Side-chain swaps in a minibinder against a tetratricopeptide repeat protein

The starting design is a 93-residue helical minibinder that rests mainly its second and fourth helices against a tetratricopeptide repeat protein from a Verrucomicrobiota bacterium. All structures here are computed, so every effect on binding is a prediction rather than a measurement.

Target: MSTARMAMAANLESMGKADEALTIYQQVASVYPNGFNAPMALLSQVYILKAKNRNEDARKICETVLTQYRTSFWAGEAMQQLRMLKPVTSSTAAPPAGPTVPPMLAVPAAPAPQAPPVPKQPQPAPAPKRP

Starting binder: MSEDKEAIFRFLLEFFASDDASPEEQDRAVSLLSRTFDEEFYKLLIEKLNPEQLAFFLPIIRFLYKKSKETNPEAAKFKKKILEEINKKLKSQ

A model of the two together, with the target as the first chain:
């Protein structure tokens, strides 16, 4: 059950025990990958890793969220974090005038884009949501 | 509370009580929590949640607080108040 572990990790963070919180977030994401808390636990690690200057590890987690939870609220958050973490390429072009939507990272690696499915996956194929 | 906020409140109560929310319902719940800044709304919500529901709610608000710290300091101050209310309730149980 991931709810108690998530709450413990959040409390550990507030106590300044970031390494212990990181371990617990990682466990939640790996043991309960289909639960509500999994993508949030992944992204919670990103903030801890950034504070530790482990930006490559944080980038890898964001990419995982984009591929495994791609139409979720959390995928949008991962995209924002990736933009903050990637080195700025030398671009002298004006800001994009908008004919191009920023691509979802790694989504085109699948043969079919995942954008058409509204997240209306009802839970009949049920990974049960954890309380 | 306005009709719109009452509908949001009822939706969130059902979400916290549910074991089977769809991904769409999950995303809507998090989005609504991200955008709702009414202190009395949250005080009432916290009052109606049982301890297990509060434990589920706490990490969501903490995540939104961390997100807001990078993007919107006023939203972050508000989320911090809500975190403190949740923690008070959990400690009193």
């Amino acid at each position: 059950m991931s709810t108690a572990r998530m709450a413990m990790a959040a409390n550990l963070e507030s106590m300044g025990k970031a390494d212990e919180a990181l371990t617990i977030y990682q466990q939640v994401a790996s043991v309960y990958p289909n639960g509500f808390n999994a993508p949030m636990a992944l992204l919670s690690q990103v903030y801890i890793l950034k504070a530790k200057n482990r930006n490559e590890d944080a980038r890898k987690i964001c990419e995982t969220v984009l591929t495994q939870y791609r139409t979720s609220f959390w995928a949008g958050e991962a995209m924002q974090q990736l933009r903050m973490l990637k080195p700025v390429t030398s671009s002298t072009a004006a800001p994009p005038a908008g004919p191009t939507v920023p691509p979802m990272l790694a989504v085109p690696a699948a043969p079919a884009p995942q954008a058409p499915p509204v997240p209306k996956q009802p839970q009949p194929a049920p990974a049960p949501k954890r309380p | 509370m306005s009709e719109d906020k009452e509908a949001i409140f009822r939706f969130l109560l059902e979400f916290f009580a549910s074991d089977d929310a769809s991904p769409e319902e999950q995303d809507r719940a998090v989005s609504l929590l991200s955008r709702t800044f009414d202190e009395e709304f949250y005080k009432l919500l916290i009052e109606k949640l049982n301890p297990e529901q509060l434990a589920f709610f706490l990490p969501i608000i903490r995540f939104l607080y961390k997100k807001s710290k990078e993007t919107n300091p006023e939203a972050a101050k508000f989320k911090k108040k809500i975190l403190e209310e949740i923690n008070k309730k959990l400690k009193s149980q």

The binder's Phe15, Gln26, Val30, Phe56 and Ile60 gather around Phe36 in a target loop, while its Asp27 hydrogen-bonds to the backbone of target Phe73. Along binder helix 4, Phe63 lies among the target's Met40, Leu43, Tyr47, Trp74 and Glu77. The binder's Lys66, Lys67 and Glu70 form salt bridges with target Glu13, Glu77 and Lys50, respectively.

Every swap is in the binder. Each mutant is made from, and compared with, the best design so far, called the baseline.

1. Q: Binder Phe56 contacts target Phe36, binder Leu58 grazes target Ala7 and Asn11, and binder Lys67 pairs with target Glu77. What do F56V, L58Y and K67R do?

A: The mutant scores about level with the baseline, which stays. The valine contacts target Thr3 instead, the tyrosine reaches target Ala10, and the arginine preserves the salt bridge. Small gains and losses may cancel.

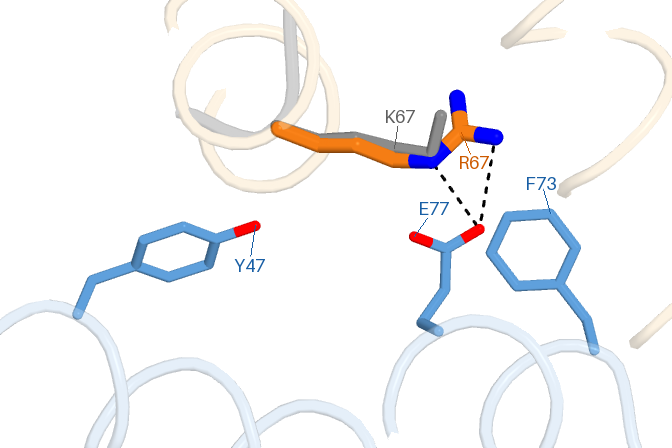
K67R beside target Tyr47, Phe73 and Glu77, with the old side chain gray, the new one orange and target residues blue. Each close-up shows one of several predicted models, with close polar atoms joined by dashes; the text counts only contacts that most of the models share.

2. Q: Binder Ala21 sits in a loop with no lasting target contact, while binder Lys66 touches target Tyr47 and pairs with target Glu13. How do A21P and K66A fare?

A: They make no appreciable difference and are not kept. The proline stays clear of the target, and the new alanine retains Tyr47 without the salt bridge. Binder Arg62 now leans on target Glu13, perhaps compensating.

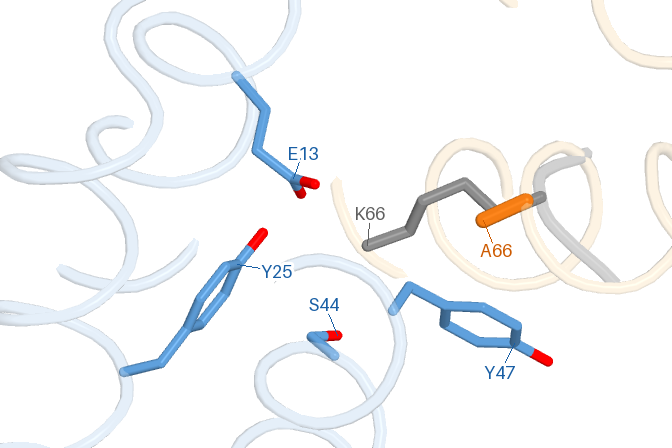
K66A with target Glu13, Tyr25, Ser44 and Tyr47.

3. Q: Binder Phe63 occupies the patch around target Met40 and Trp74, and binder Glu70 engages target Tyr47, Lys50 and Gln81. What follows from F63L and E70T?

A: This pair scores below the baseline. The binder shifts, with the leucine keeping the hydrophobic partners but losing target Glu77. The threonine makes neither the salt bridge nor the hydrogen bond, and binder Lys67 loses its salt bridge too. Shorter reach and lost charge pairing may both contribute.

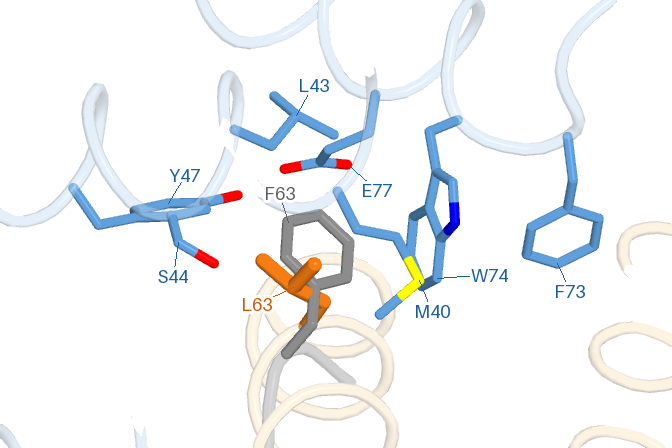
F63L among target Met40, Leu43, Tyr47, Trp74 and Glu77.

4. Q: Binder Ser18 has no regular partner, and binder Leu58 and Leu64 only brush the target, the latter at Phe73. What happens with S18I, L58R and L64N?

A: The result falls far below the baseline. No reliable binding arrangement emerges, so contacts cannot explain it. Replacing two helix-friendly leucines with polar residues might unsettle helix 4.

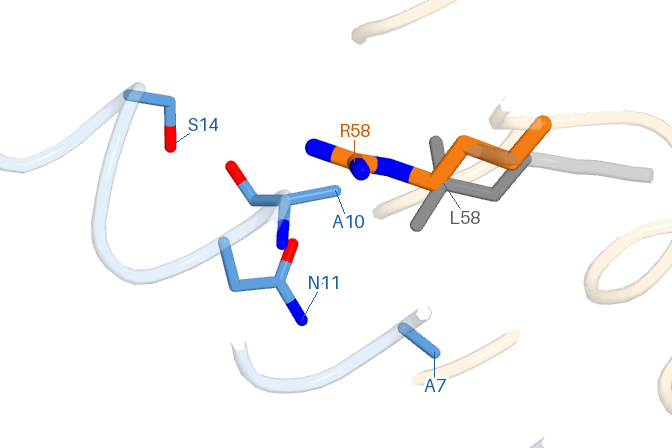
L58R near target Ala7, Ala10, Asn11 and Ser14, with the mutant laid onto the baseline's pose.

5. Q: Binder Leu58 skims target Ala7 and Asn11, and binder Lys66 meets target Glu13 and Tyr47. Where do L58N and K66I leave the design?

A: It scores far below the baseline, and its placement on the target is uncertain. Asparagine and β-branched isoleucine both suit helices less well than the residues they replace. The missing lysine charge alone seems an unlikely cause, since mutant 2 tolerates its loss.

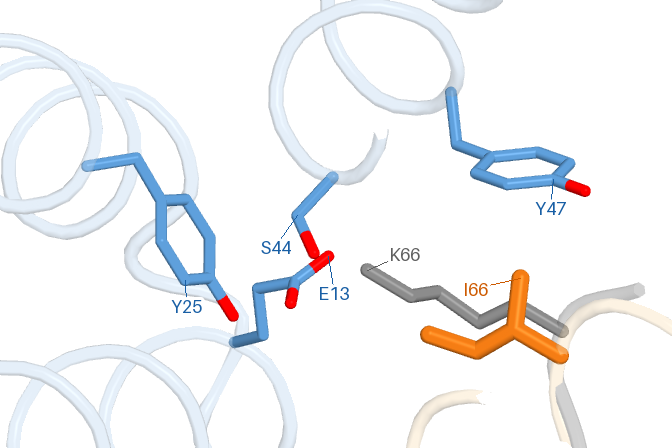
K66I near target Glu13 and Tyr47, with the mutant superimposed on the baseline's pose.

6. Q: Binder Phe15 rests on target Phe36, while the binder's loop residue Asp19 has no steady partner. What is the effect of F15D and D19N?

A: Together they score below the baseline. Neither new residue holds a target contact, binder Val30 and Ile60 lose target Phe36, and binder Phe63 loses target Met40. A charge in place of an aromatic ring probably loosens this hydrophobic cluster.

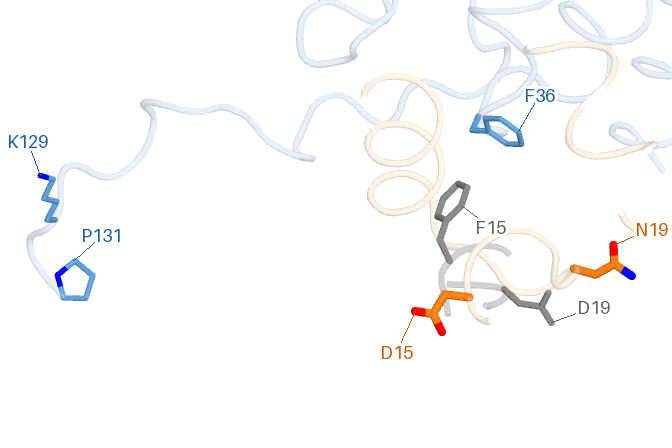
F15D and D19N with target Phe36, Lys129 and Pro131.

7. Q: Binder Arg62 touches target Ala10 and hydrogen-bonds to its backbone, and binder Lys67 pairs with target Glu77. How does a mutant with R62Y and K67F compare?

A: It lands far below the baseline. The tyrosine lies against target Ala10 and Ser14 and the phenylalanine against target Glu77, but both polar links disappear. Binder Glu70 also leaves target Tyr47. Covering a carboxylate with a nonpolar ring is a plausible cost.

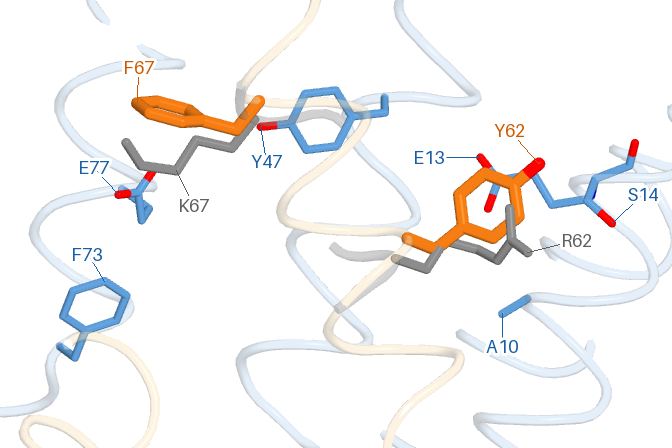
R62Y and K67F with target Ala10, Ser14, Tyr47 and Glu77.

8. Q: Binder Asp27 touches target Ser72 and bonds to the backbone of target Phe73, while binder Glu70 reaches target Tyr47, Lys50 and Gln81. What comes of D27M and E70D?

A: The mutant scores below the baseline. Methionine still touches Phe73 but loses the hydrogen bond. The shorter aspartate keeps the Lys50 salt bridge and meets target Met84, yet gives up Tyr47 and Gln81. Either set of losses could be responsible.

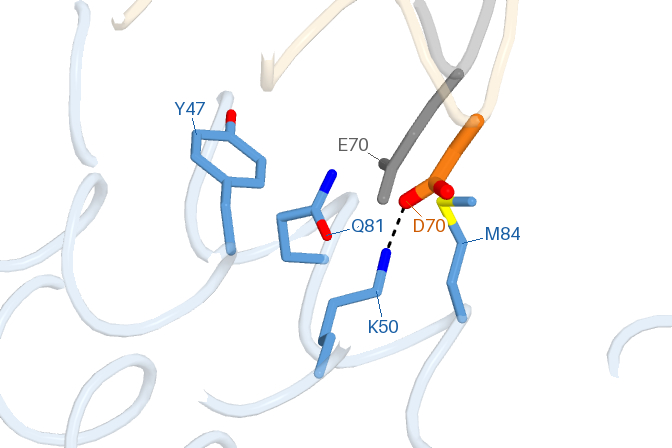
E70D with target Tyr47, Lys50, Gln81 and Met84.

9. Q: Binder Ala21 and Glu24 lack stable target contacts, whereas binder Ile60 touches target Phe36 and Met40. What do A21E, E24Q and I60L bring?

A: They put the design below the baseline. In a shifted pose, the first two only graze the target, the leucine keeps just Met40, and binder Phe15 also loses target Phe36. Poorer coverage of that ring is a likely reason.

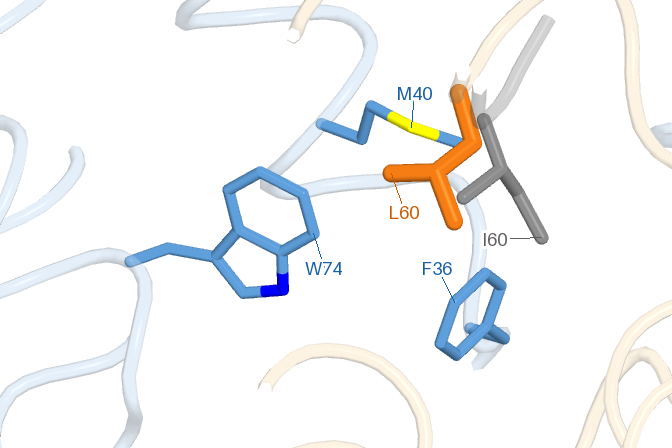
I60L beside target Phe36, Met40 and Trp74.

10. Q: Binder Asp19 has no regular partner, binder Phe56 touches target Phe36, and binder Leu58 grazes target Ala7 and Asn11. How do D19G, F56V and L58Y fare?

A: The outcome is roughly a tie, so the baseline stands. As in mutant 1, the valine finds target Thr3 and the tyrosine target Ala10. The glycine makes no lasting contact and appears tolerated.

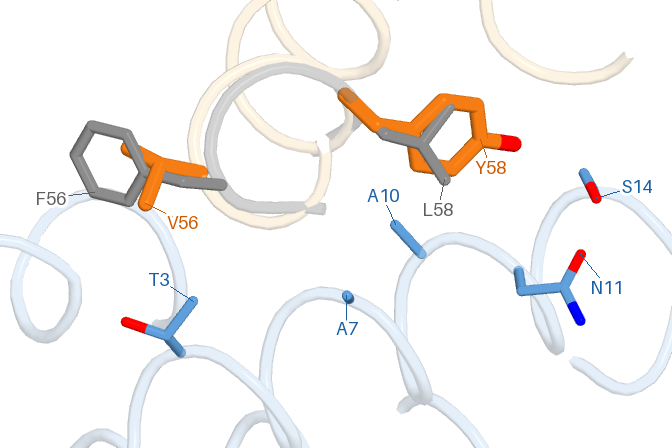
F56V and L58Y near target Thr3, Ala7 and Ala10, with the old binder laid onto the new pose.

11. Q: Binder Gln26 and Phe56 both lie against target Phe36. What happens with Q26L and F56M?

A: This mutant scores about even with the baseline and is set aside. Both residues keep Phe36, with the leucine adding target Trp74 and the methionine target Thr3. Binder Val30 and Ile60 lose Phe36, however, which may offset the gains.

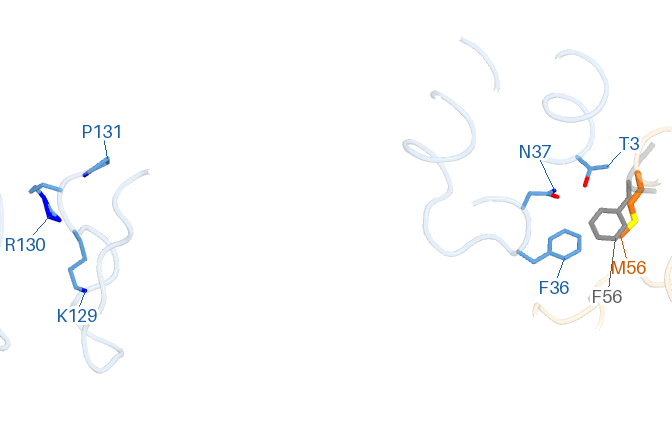
F56M with target Thr3, Phe36 and Asn37.

12. Q: Binder Gln26 touches target Phe36, and binder Leu58 barely reaches target Ala7 and Asn11. What is the effect of Q26F and L58Y?

A: The pair scores above the baseline, and both swaps carry forward. The pose shifts, with the phenylalanine spanning target Phe36, Met40 and Trp74 and the tyrosine on target Ala10. Binder Asp27 gains a hydrogen bond to target Trp74, while binder Phe15 and Val30 release target Phe36. A broad ring plausibly suits this hydrophobic patch better than an amide. Earlier ties involving L58Y point toward Q26F, although no mutant isolates it.

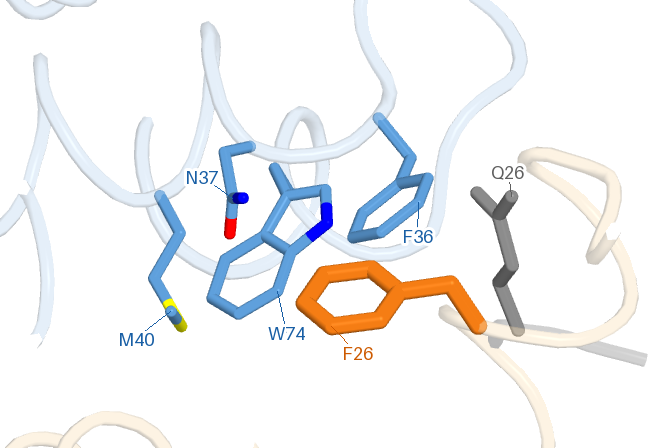
Q26F among target Phe36, Met40 and Trp74, with the old binder placed in the new pose.

13. Q: In the new baseline, binder Phe56 touches target Thr3 and Phe36, binder Arg62 touches target Ala10 and Ser14, and binder Lys67 pairs with target Glu77. What do F56V, R62V and K67R do?

A: Scoring above the baseline, this mutant replaces it. Binder Val56 and Arg67 keep their predecessors' partners, and binder Val62 retains Ala10. As the pose adjusts, binder Tyr58 gains contact with target Asn11 and a hydrogen bond to target Ser14. The smaller residue at 62 may make room for the tyrosine, but the three swaps cannot be credited separately.

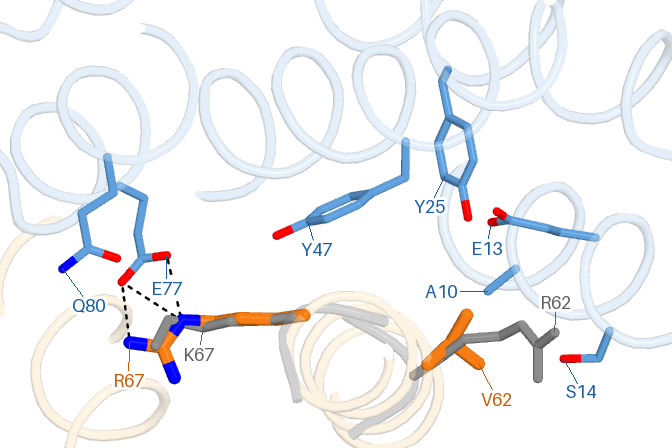
R62V and K67R with target Ala10, Glu13, Ser14 and Glu77.

14. Q: Binder Asp27 hydrogen-bonds to target Phe73 and Trp74, while binder Tyr58 lies on target Ala10 and Asn11 and bonds to target Ser14. How do D27E and Y58W compare?

A: They score far below the baseline. The longer glutamate keeps the Phe73 backbone bond but loses the one to Trp74. The tryptophan only skims the target, and binder Ser31 loses target Phe73. Both larger side chains may fit their sites poorly.

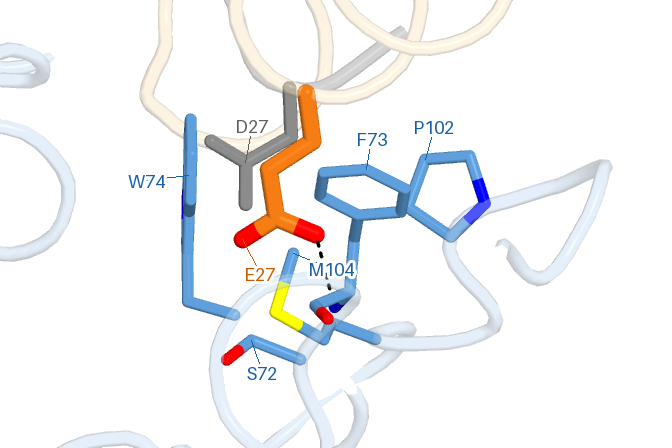
D27E near target Ser72, Phe73 and Trp74, with the old binder overlaid on the new pose.

15. Q: Binder Tyr58 bonds to target Ser14, binder Ile60 touches target Met40, and binder Val62 touches target Ala10. What follows from Y58F, I60V and V62D?

A: The design drops below the baseline. All three positions keep their packing partners, but phenylalanine has no hydroxyl for Ser14, and the aspartate sits close to target Glu13. The lost bond and repulsion between negative charges probably both count.

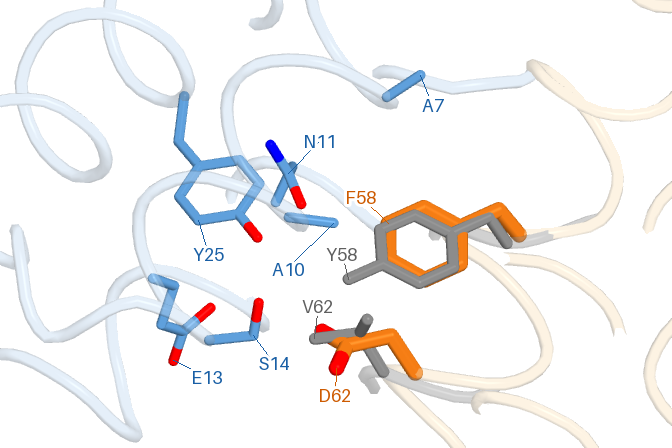
Y58F and V62D with target Ala10, Asn11, Glu13 and Ser14.

16. Q: Binder Phe26 spans target Phe36, Met40 and Trp74, binder Ala55 brushes target Thr3 and Ala7, and binder Lys66 meets target Glu13 and Tyr47. What comes of F26M, A55G and K66R?

A: This combination scores below the baseline. Each position keeps its partners, so the contacts do not explain the drop. Flexible methionine may fill the patch less well, or glycine may weaken helix 4.

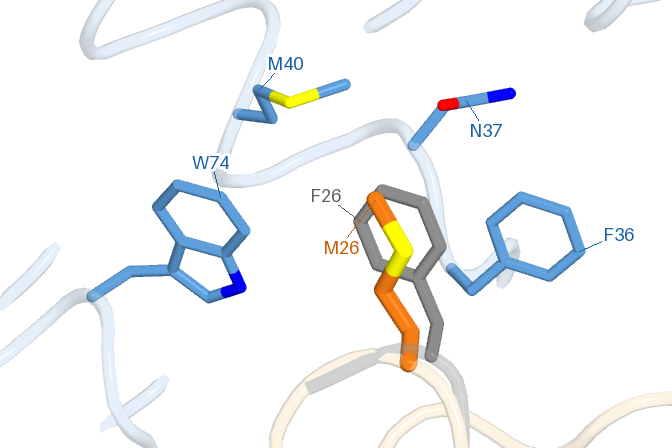
F26M among target Phe36, Met40 and Trp74, with the old binder laid onto the new pose.

The best design overall is mutant 13, carrying Q26F, F56V, L58Y, R62V and K67R. It scores far above the start in predicted binding, and its interface is modeled with confidence.

Final binder: MSEDKEAIFRFLLEFFASDDASPEEFDRAVSLLSRTFDEEFYKLLIEKLNPEQLAVFYPIIVFLYKRSKETNPEAAKFKKKILEEINKKLKSQ

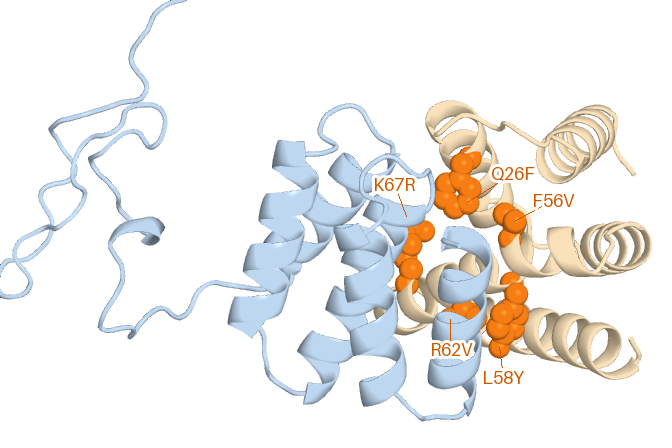
The whole final complex, with the target pale blue, the binder pale orange and side chains that differ from the start as orange spheres.

On binder helix 2, the predictions favor an aromatic ring at 26 across target Phe36, Met40 and Trp74, and a short aspartate at 27 bonding to target Trp74 and the Phe73 backbone. On helix 4, they favor tyrosine at 58 to reach target Ser14, a small uncharged residue at 62, and hydrophobic Ile60 and Phe63 against target Met40, while valine suffices at 56. They also favor a positive side chain at 67 for target Glu77 and glutamate at 70 for target Lys50 and Gln81. The salt bridge from binder position 66 seems dispensable, at least while Arg62 is present.

Because the swaps come in groups, the cautions are inferences. The predictions lean against putting charge into the cluster around target Phe36, an acid beside target Glu13, or a nonpolar ring against target Glu77. In the binder, they disfavor changing the length of the acids at 27 and 70, and placing asparagine or glycine in helix 4.